The starting design was an 80-residue minibinder that lay with two helices against its target, an IrrE N-terminal-like domain-containing protein from a Vulcanimicrobiota bacterium.

Target sequence (possibly a single domain of the protein): MNLRRAFEMAREFSVRIEHADLGTWGAHELRSEYDPSGPVIRVNQRVIESLRANEAAQFISMAVGHELYHHLEHRGDVDRVADRKARERAADAFALELLNQCHFERNEVEPRSWLTEKGF

Starting binder sequence: MPEVLAREELETPNGTYTIEVVRDDDELYVRVSTADGDSFRAFAEEGDGVVLVPFLFRKGLPTDVILELLDIIEALIEAA

Predicted structure:
């Protein structure tokens, strides 16, 4: 599992990553946000603080990968899917693919089995 | 008795971070410390120190600095 890849890609695209209080904790839609005017990805500090360290690292990497997909949409590097729910699933799938990339070009690890073990 | 096998310092916009590789019996771990007394550790068998990311992220470090710290950690573990 490669938790660094989302951070490396954000650096490659010059997208800032910040933590901020995005609202009351427990709200699902407030996990993270992408702001194309920065460009900046904001990850909800309330969610980070609610998790153990390794869970928080995984959450941050997934959130960043998800919002990077929306950055790619904004750039025109991927076609915008008309259905909002399908776009969000594609963003999640993109984040999971980044998480599965080997640092030294090793074979990908299946992310869903890992997430099931961690209780996501 | 814990033994520090390697140590590096990195200057960051938030101050100086000290990275140490520590052997305690048959466990190898990395400890990252700040000048204000905060510290966090990760066991070296994970190899990349990614469990330190939330600590570094909450300190407000830029992504470039976080990645540089992770690179230093990997290099220190390799050297130890």
């Amino acid at each position: 599992m490669n938790l660094r890849r989302a951070f490396e890609m954000a650096r490659e695209f010059s997208v800032r990553i910040e933590h901020a209080d995005l609202g009351t904790w427990g709200a699902h839609e407030l996990r993270s946000e992408y702001d194309p005017s920065g460009p900046v990805i904001r990850v909800n500090q309330r969610v980070i603080e609610s998790l153990r360290a390794n869970e928080a690292a995984q959450f941050i990497s997934m959130a960043v990968g998800h919002e990077l997909y929306h950055h790619l949409e904004h750039r025109g590097d991927v076609d915008r899917v008309a259905d909002r729910k399908a776009r969000e699933r594609a963003a999640d799938a993109f984040a999971l693919e980044l998480l599965n990339q080997c640092h030294f070009e090793r074979n990908e690890v299946e992310p869903r089995s890992w997430l099931t073990e961690k209780g996501f | 008795m814990p033994e520090v096998l390697a140590r590096e310092e990195l200057e960051t916009p938030n101050g100086t971070y000290t990275i140490e590789v520590v052997r305690d019996d048959d466990e190898l771990y990395v400890r990252v410390s700040t000048a204000d007394g905060d510290s966090f550790r990760a066991f070296a068998e994970e190899g990349d120190g990614v469990v330190l990311v939330p600590f570094l992220f909450r300190k407000g470090l830029p992504t470039d600095v976080i990645l540089e710290l992770l690179d230093i950690i990997e290099a220190l573990i390799e050297a130890a």

Every structure and every effect on binding described here was computed, not measured. In the binder's first helix, Val50 rested on target Leu3 and Arg4, Val51 on Asn54, Val53 on Phe7, and Pro54 on Ala53, Ala56, Ala57 and Ile60. Binder Phe57 covered a broad patch that included the target strand from Ile17 to His19, and binder Arg58 lay against target Ile48. From the second helix, Thr63 and Leu67 met target Phe7, while Leu70, Asp71 and Glu74 gathered around target Arg4, the acidic residues forming salt bridges. Phe40, on a binder strand, touched target Ala53. Each round mutated the running best, initially this design, and was judged against it.

In round 1, p.Val51Leu ranked lower and was not kept. The valine, in the first helix, had packed against target Asn54. Leucine is longer and branches farther from the backbone, which may have suited that spot less well, but the variant could not be placed reliably enough to tell.

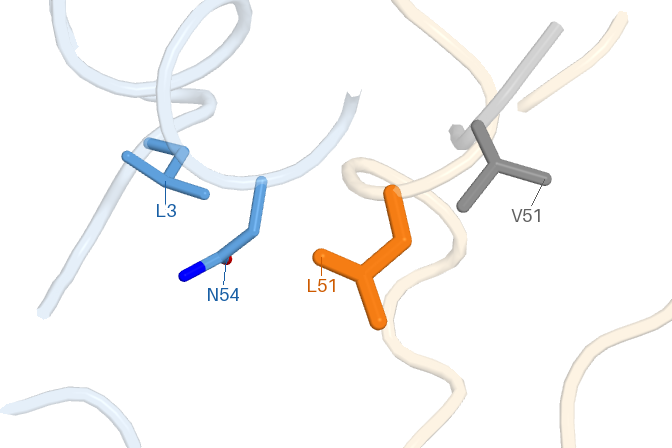
Binder p.Val51Leu near target Leu3 and Asn54, with the old side chain in gray, the new one in orange and target residues in blue. The close-ups each come from a single predicted structure, whose polar contacts are dashed; the text goes by what most predictions agree on, which may be fewer bonds.

Round 2 introduced p.Leu67Glu, which was predicted to destabilize the complex severely. From the second helix, the leucine had lain against target Phe7, Glu8 and Arg11. No dependable pose emerged for the variant. A carboxylate was probably a poor substitute beside an aromatic ring and another glutamate, even with an arginine nearby.

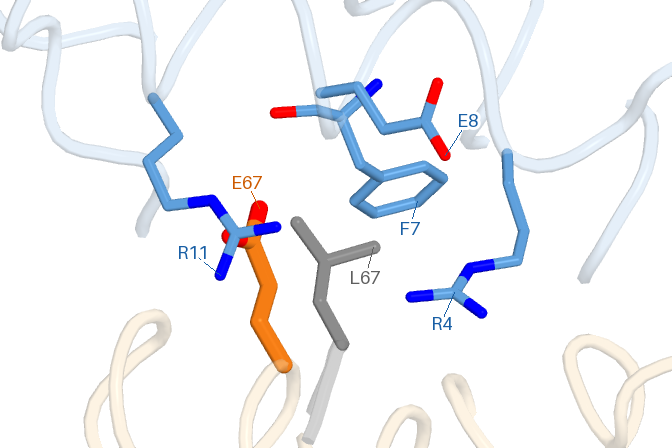
Binder p.Leu67Glu with target Arg4, Phe7, Glu8 and Arg11.

The mutation of round 3, p.Arg58Phe, ranked far lower. Arginine had leaned on target Ile48 from the first helix, whereas the variant's placement was uncertain. Although phenylalanine can pack against isoleucine, a rigid ring may have been unable to replace a flexible chain with a charged, solvated tip.

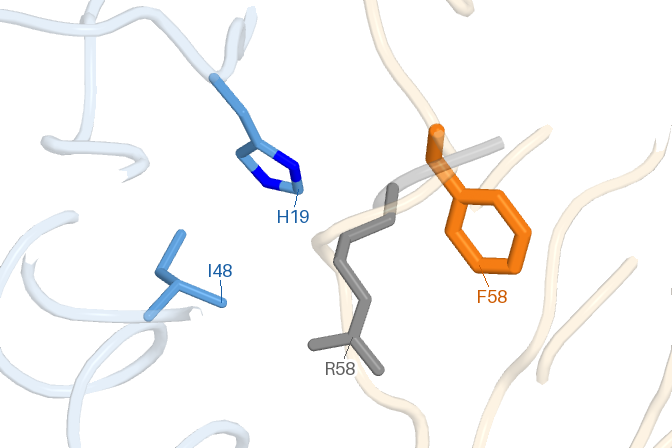
Binder p.Arg58Phe beside target His19 and Ile48.

In round 4, p.Ile66Arg was predicted to be highly damaging. This second-helix isoleucine had only grazed target Phe7, so lost contact hardly explained the result, and the variant had no reliable pose. A long, charged side chain may have disturbed the nonpolar packing nearby or the binder's own fold.

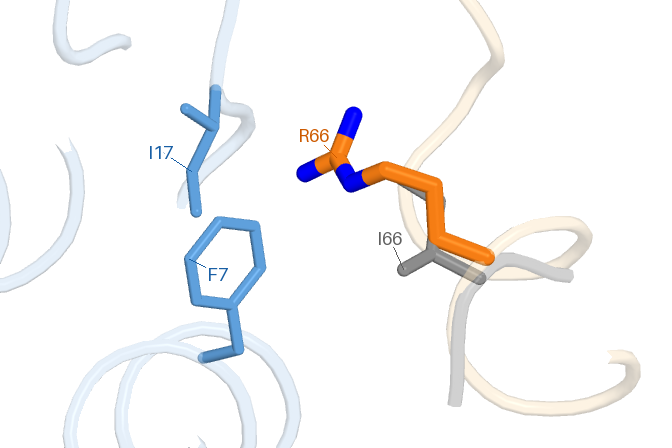
The p.Ile66Arg variant laid onto the earlier pose, with target Phe7 and Ile17.

Round 5 tested p.Val53Thr, which was predicted to be tolerated, ranking about level with the running best without replacing it. Threonine packed against target Phe7 as valine had, although neighbouring binder Pro54 lost touch with target Ala53. Valine and threonine are similar in size and branching, suggesting that shape mattered more than polarity at this first-helix site.

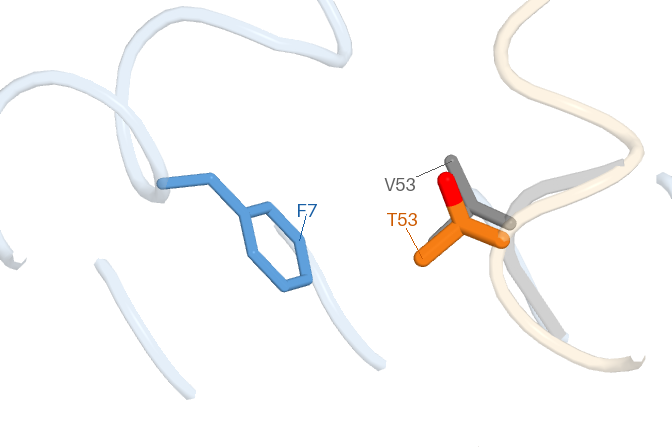
Binder p.Val53Thr next to target Phe7.

With p.Asp64Leu, in round 6, the design ranked far lower. The aspartate, in the second helix, had made only marginal contact with target Arg11, and the variant could not be positioned with confidence. The contacts did not explain so large an effect, though a longer-range attraction to the arginine may have been lost.

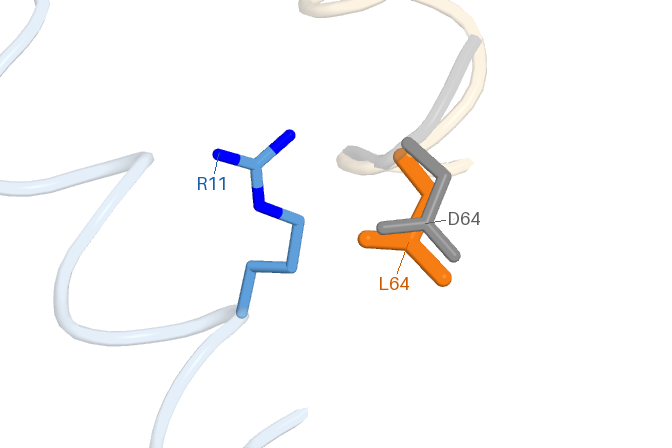
Binder p.Asp64Leu with target Arg11.

In round 7, p.Val53Ile was predicted to stabilize the complex, and the variant became the running best. Isoleucine kept the contact with target Phe7. It shares the β-branching of valine and threonine but is one carbon longer, so it plausibly filled the space beside the ring more completely than either.

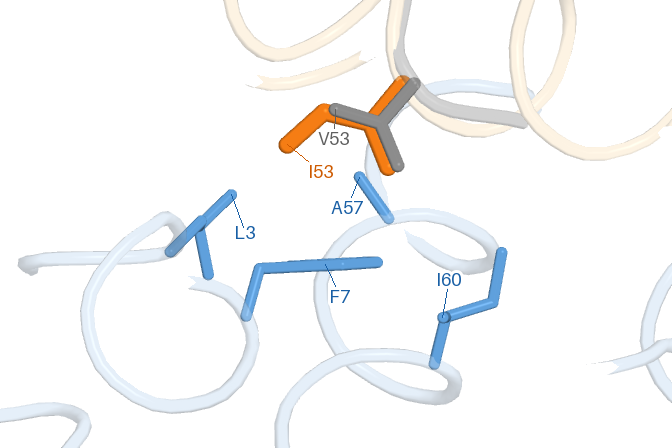
Binder p.Val53Ile among target Leu3, Phe7, Ala57 and Ile60.

Round 8 added p.Thr63Val, which ranked higher and was carried forward with Ile53. In the second helix, threonine had packed only against target Phe7; valine also reached target Arg11 and Ile17, and binder Ile66 settled against Phe7. Exchanging a hydroxyl for a methyl group preserved the shape while probably making a better match to this largely nonpolar surface.

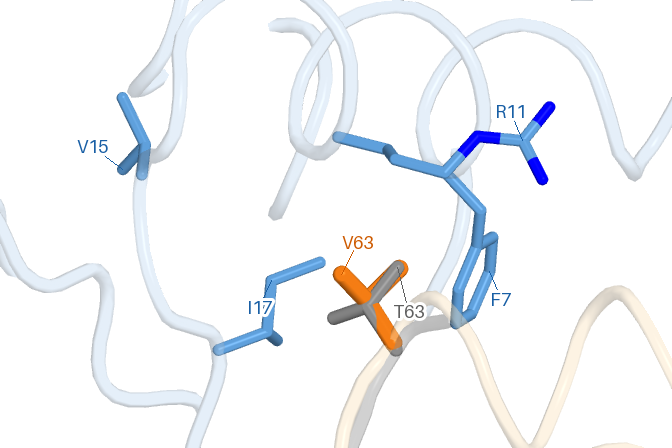
Binder p.Thr63Val with target Phe7, Arg11, Val15 and Ile17.

In round 9, p.Gly49Ala ranked lower and was set aside. Neither residue at this binder loop position made a persistent contact with the target, so the interface offered no explanation. The loop may have needed a backbone conformation that glycine adopts more easily.

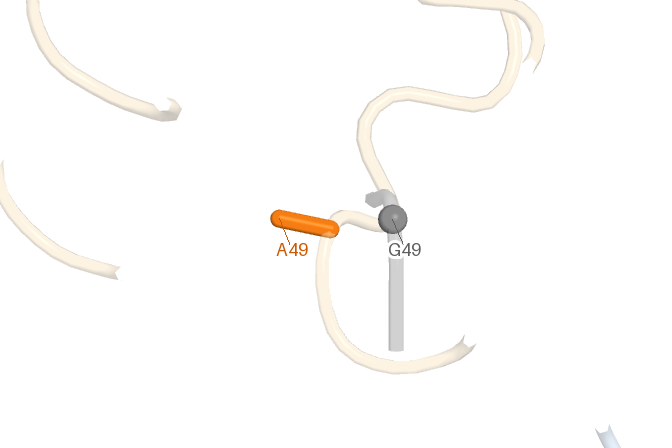
Binder p.Gly49Ala, with no target residue close enough to be drawn.

The mutation of round 10, p.Glu74Thr, was predicted to destabilize the complex. The second-helix glutamate had formed a salt bridge with target Arg4, which the shorter, neutral threonine scarcely reached. Binder Ile66 also lost its packing against target Phe7. The charge pair therefore seemed useful even with binder Asp71 close by.

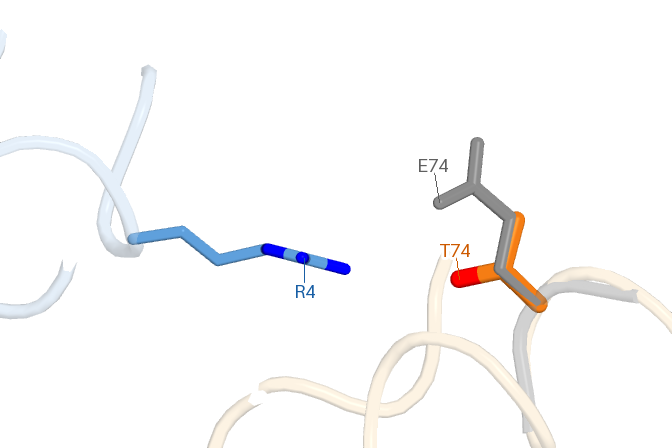
Binder p.Glu74Thr beside target Arg4.

Round 11 combined p.Pro13Ala + p.Val22Ile + p.Phe57Leu, a set that was predicted to be advantageous and passed whole into the running best. Binder positions 13, in a loop, and 22, in a strand, had no lasting target contact before or after. In the first helix, Leu57 retained the phenylalanine's contacts with target Ile17, Glu18, His19 and Ile60 but gave up Val43 and Ile48. Binder Val50 gained packing against target Arg4, as did binder Ile53 against Ile60, while binder Pro54 and Ile66 parted from target Ala53 and Phe7, respectively. The smaller leucine may have let the helix seat differently, but no mutation was tested alone and none could be given the credit.

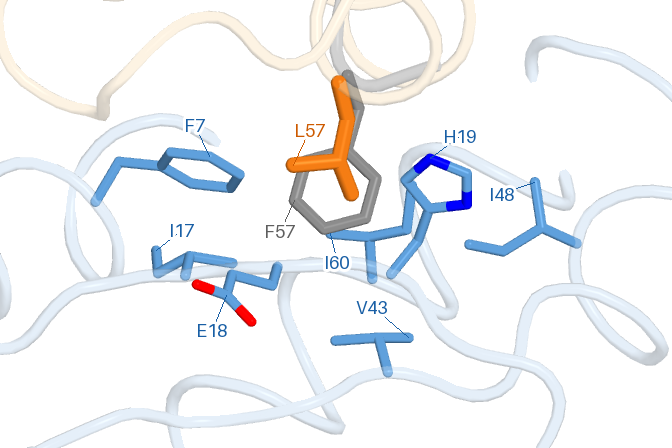
Binder p.Phe57Leu with target Phe7, Ile17, Glu18, His19, Val43, Ile48 and Ile60.

In round 12, p.Pro54Ala ranked far lower. The first-helix proline had fitted against target Ala56, Ala57 and Ile60, and no trustworthy pose was found for its replacement. Alanine normally favors helices, so the result suggested that the proline ring supplied packing or local backbone geometry that a methyl group could not.

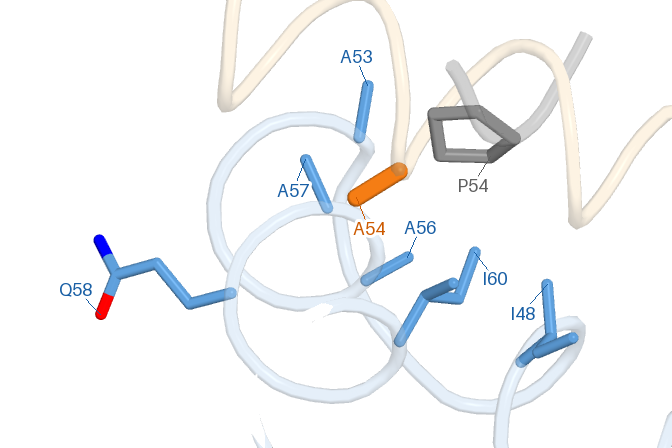
The p.Pro54Ala variant laid onto the earlier pose, near target Ala53, Ala56, Ala57 and Ile60.

Round 13 brought p.Val50Asp, predicted to be strongly damaging. Valine had packed against target Leu3 and Arg4 from the first helix, whereas the variant's arrangement remained unresolved. The cost of putting a charge against the leucine presumably outweighed any attraction to the arginine.

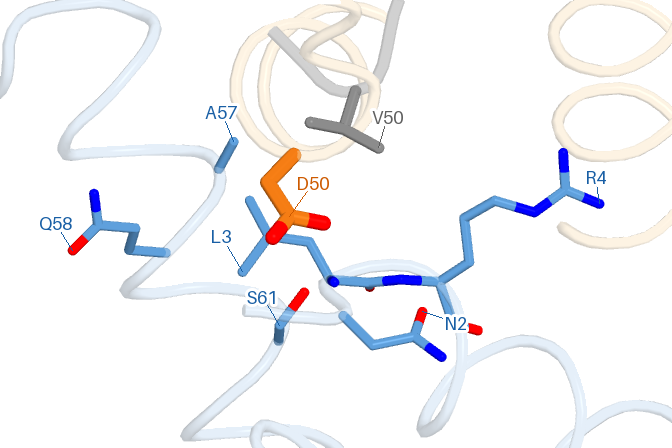
The p.Val50Asp variant superposed on the earlier pose, with target residues including Asn2, Leu3 and Arg4.

In round 14, p.Pro54Gln was predicted to destabilize the complex greatly. Again, no credible pose replaced the one in which proline met target Ala56, Ala57 and Ile60. Glutamine is long and polar, an unlikely partner for that nonpolar patch, and like alanine it lacks proline's backbone constraint.

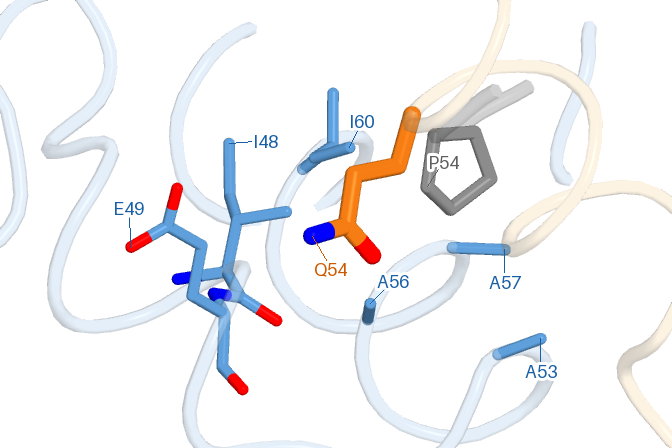
The p.Pro54Gln variant laid onto the earlier pose, with target Ile48, Glu49, Ala53, Ala56, Ala57 and Ile60.

The variant of round 15, p.Leu67Phe, ranked far below the running best. It could not be placed reliably, leaving the fate of the contacts with target Phe7, Glu8 and Arg11 unknown. Taken with the earlier glutamate, this implied that the site required leucine's size and shape as well as its hydrophobicity.

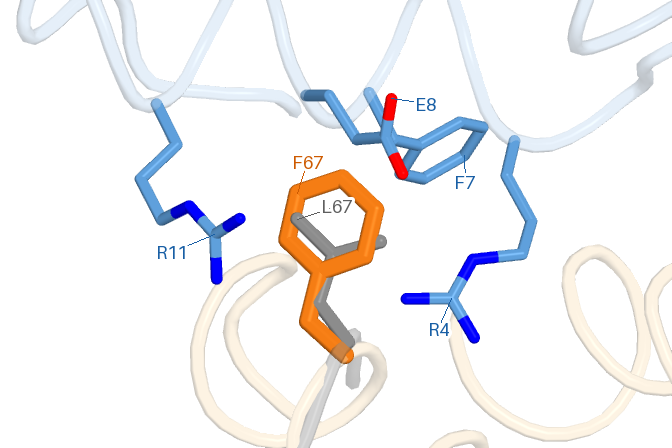
The p.Leu67Phe variant superposed on the earlier pose, with target Arg4, Phe7, Glu8 and Arg11.

Round 16 joined p.Val50Asp + p.Pro54Ala + p.Arg58Leu and was predicted to be severely damaging. The binder shifted, with Asp50 leaving target Arg4 to lie against Asn2 and Leu3 and hydrogen-bond to the Leu3 backbone. Binder Ala54 only brushed target Leu3 and Ile60. Binder Arg58 had by this stage formed a salt bridge with target Glu49, which leucine exchanged for packing against His19 and Ile48. Elsewhere, binder Ile53 moved from target Ile60 to Leu3 and Arg4, binder Leu57 traded packing against His19 for a backbone hydrogen bond, and binder Asp64 lost its contact with Arg11. The new contacts evidently did not rescue two mutations that had each ranked far lower alone, and the separate effect of Leu58 remained unknown.

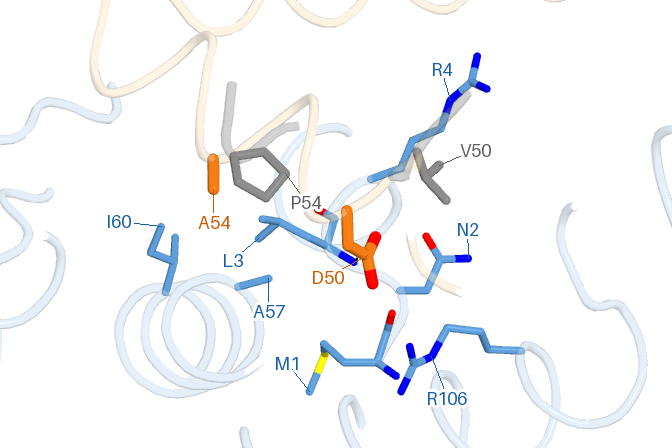
Binder p.Val50Asp + p.Pro54Ala, with the old binder laid onto the new pose, near target Asn2, Leu3, Arg4, Ala57 and Ile60.

In round 17, p.Val50Ser + p.Pro54Arg + p.Val63Glu ranked far lower. The binder adopted a different pose, in which Ser50 kept target Leu3 but not Arg4, and Arg54 lay against target Leu3 and Asn54, away from the proline's patch. Binder Glu63 retained target Phe7 and Ile17, lost Arg11, and gained packing and a hydrogen bond with His19. Making three nonpolar positions polar or charged probably undermined the original fit, although their effects could not be separated.

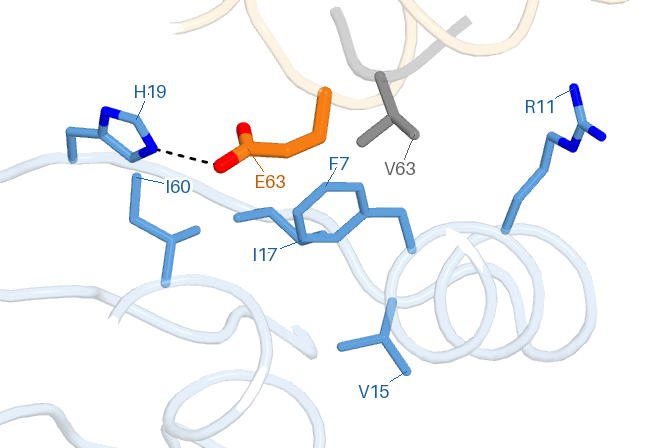
Binder p.Val63Glu with target Phe7, Arg11, Val15, Ile17, His19 and Ile60.

Round 18 examined p.Pro54Val, which was predicted to destabilize the complex markedly. Valine is nonpolar and close to proline in size, yet it gave no convincing pose against target Ala56, Ala57 and Ile60. Since alanine, glutamine and valine had all fared poorly, the ring's particular shape or its hold on the backbone seemed the likeliest requirement.

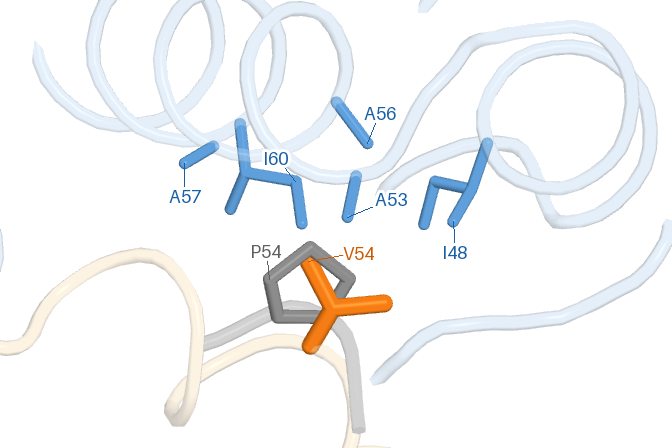
Binder p.Pro54Val with target Ile48, Ala53, Ala56, Ala57 and Ile60.

The best design overall was that of round 11, carrying p.Pro13Ala + p.Val22Ile + p.Val53Ile + p.Phe57Leu + p.Thr63Val. It ranked far higher than the starting design, and its interface was predicted with confidence.

Final binder sequence: MPEVLAREELETANGTYTIEVIRDDDELYVRVSTADGDSFRAFAEEGDGVVLIPFLLRKGLPVDVILELLDIIEALIEAA

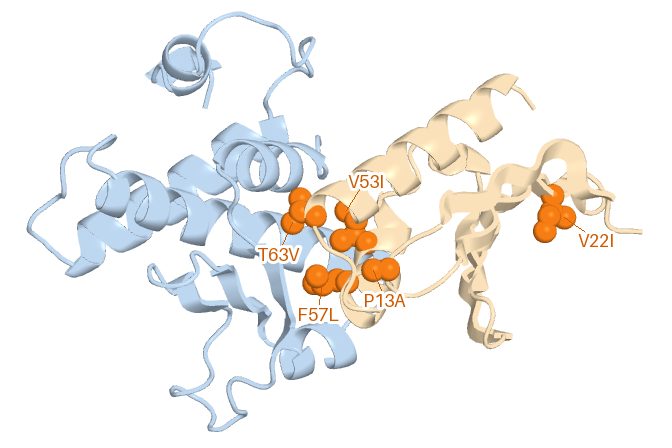
The whole final complex, with the target in pale blue, the binder in pale orange and side chains that differ from the start as orange spheres.

Taken together, the predictions favored a binder that covered target Phe7, Ile17 and Ile60 with closely fitting aliphatic side chains. Isoleucine at binder position 53 and valine at 63 were each advantageous as single mutations, whereas leucine at 57 was supported only as part of a combination. The predictions also favored keeping binder Pro54 against target Ala56, Ala57 and Ile60, Leu67 against Phe7, Glu8 and Arg11, and valines at positions 50 and 51. Around this core, the preferred design paired binder Asp71 and Glu74 with target Arg4 and binder Arg58 with target Glu49, and it retained its own Gly49, Asp64 and Ile66. The changes to avoid were replacing Pro54, introducing charge at positions 50, 66 or 67, placing an aromatic ring at 58 or 67, and removing the acidic side chains at 64 or 74.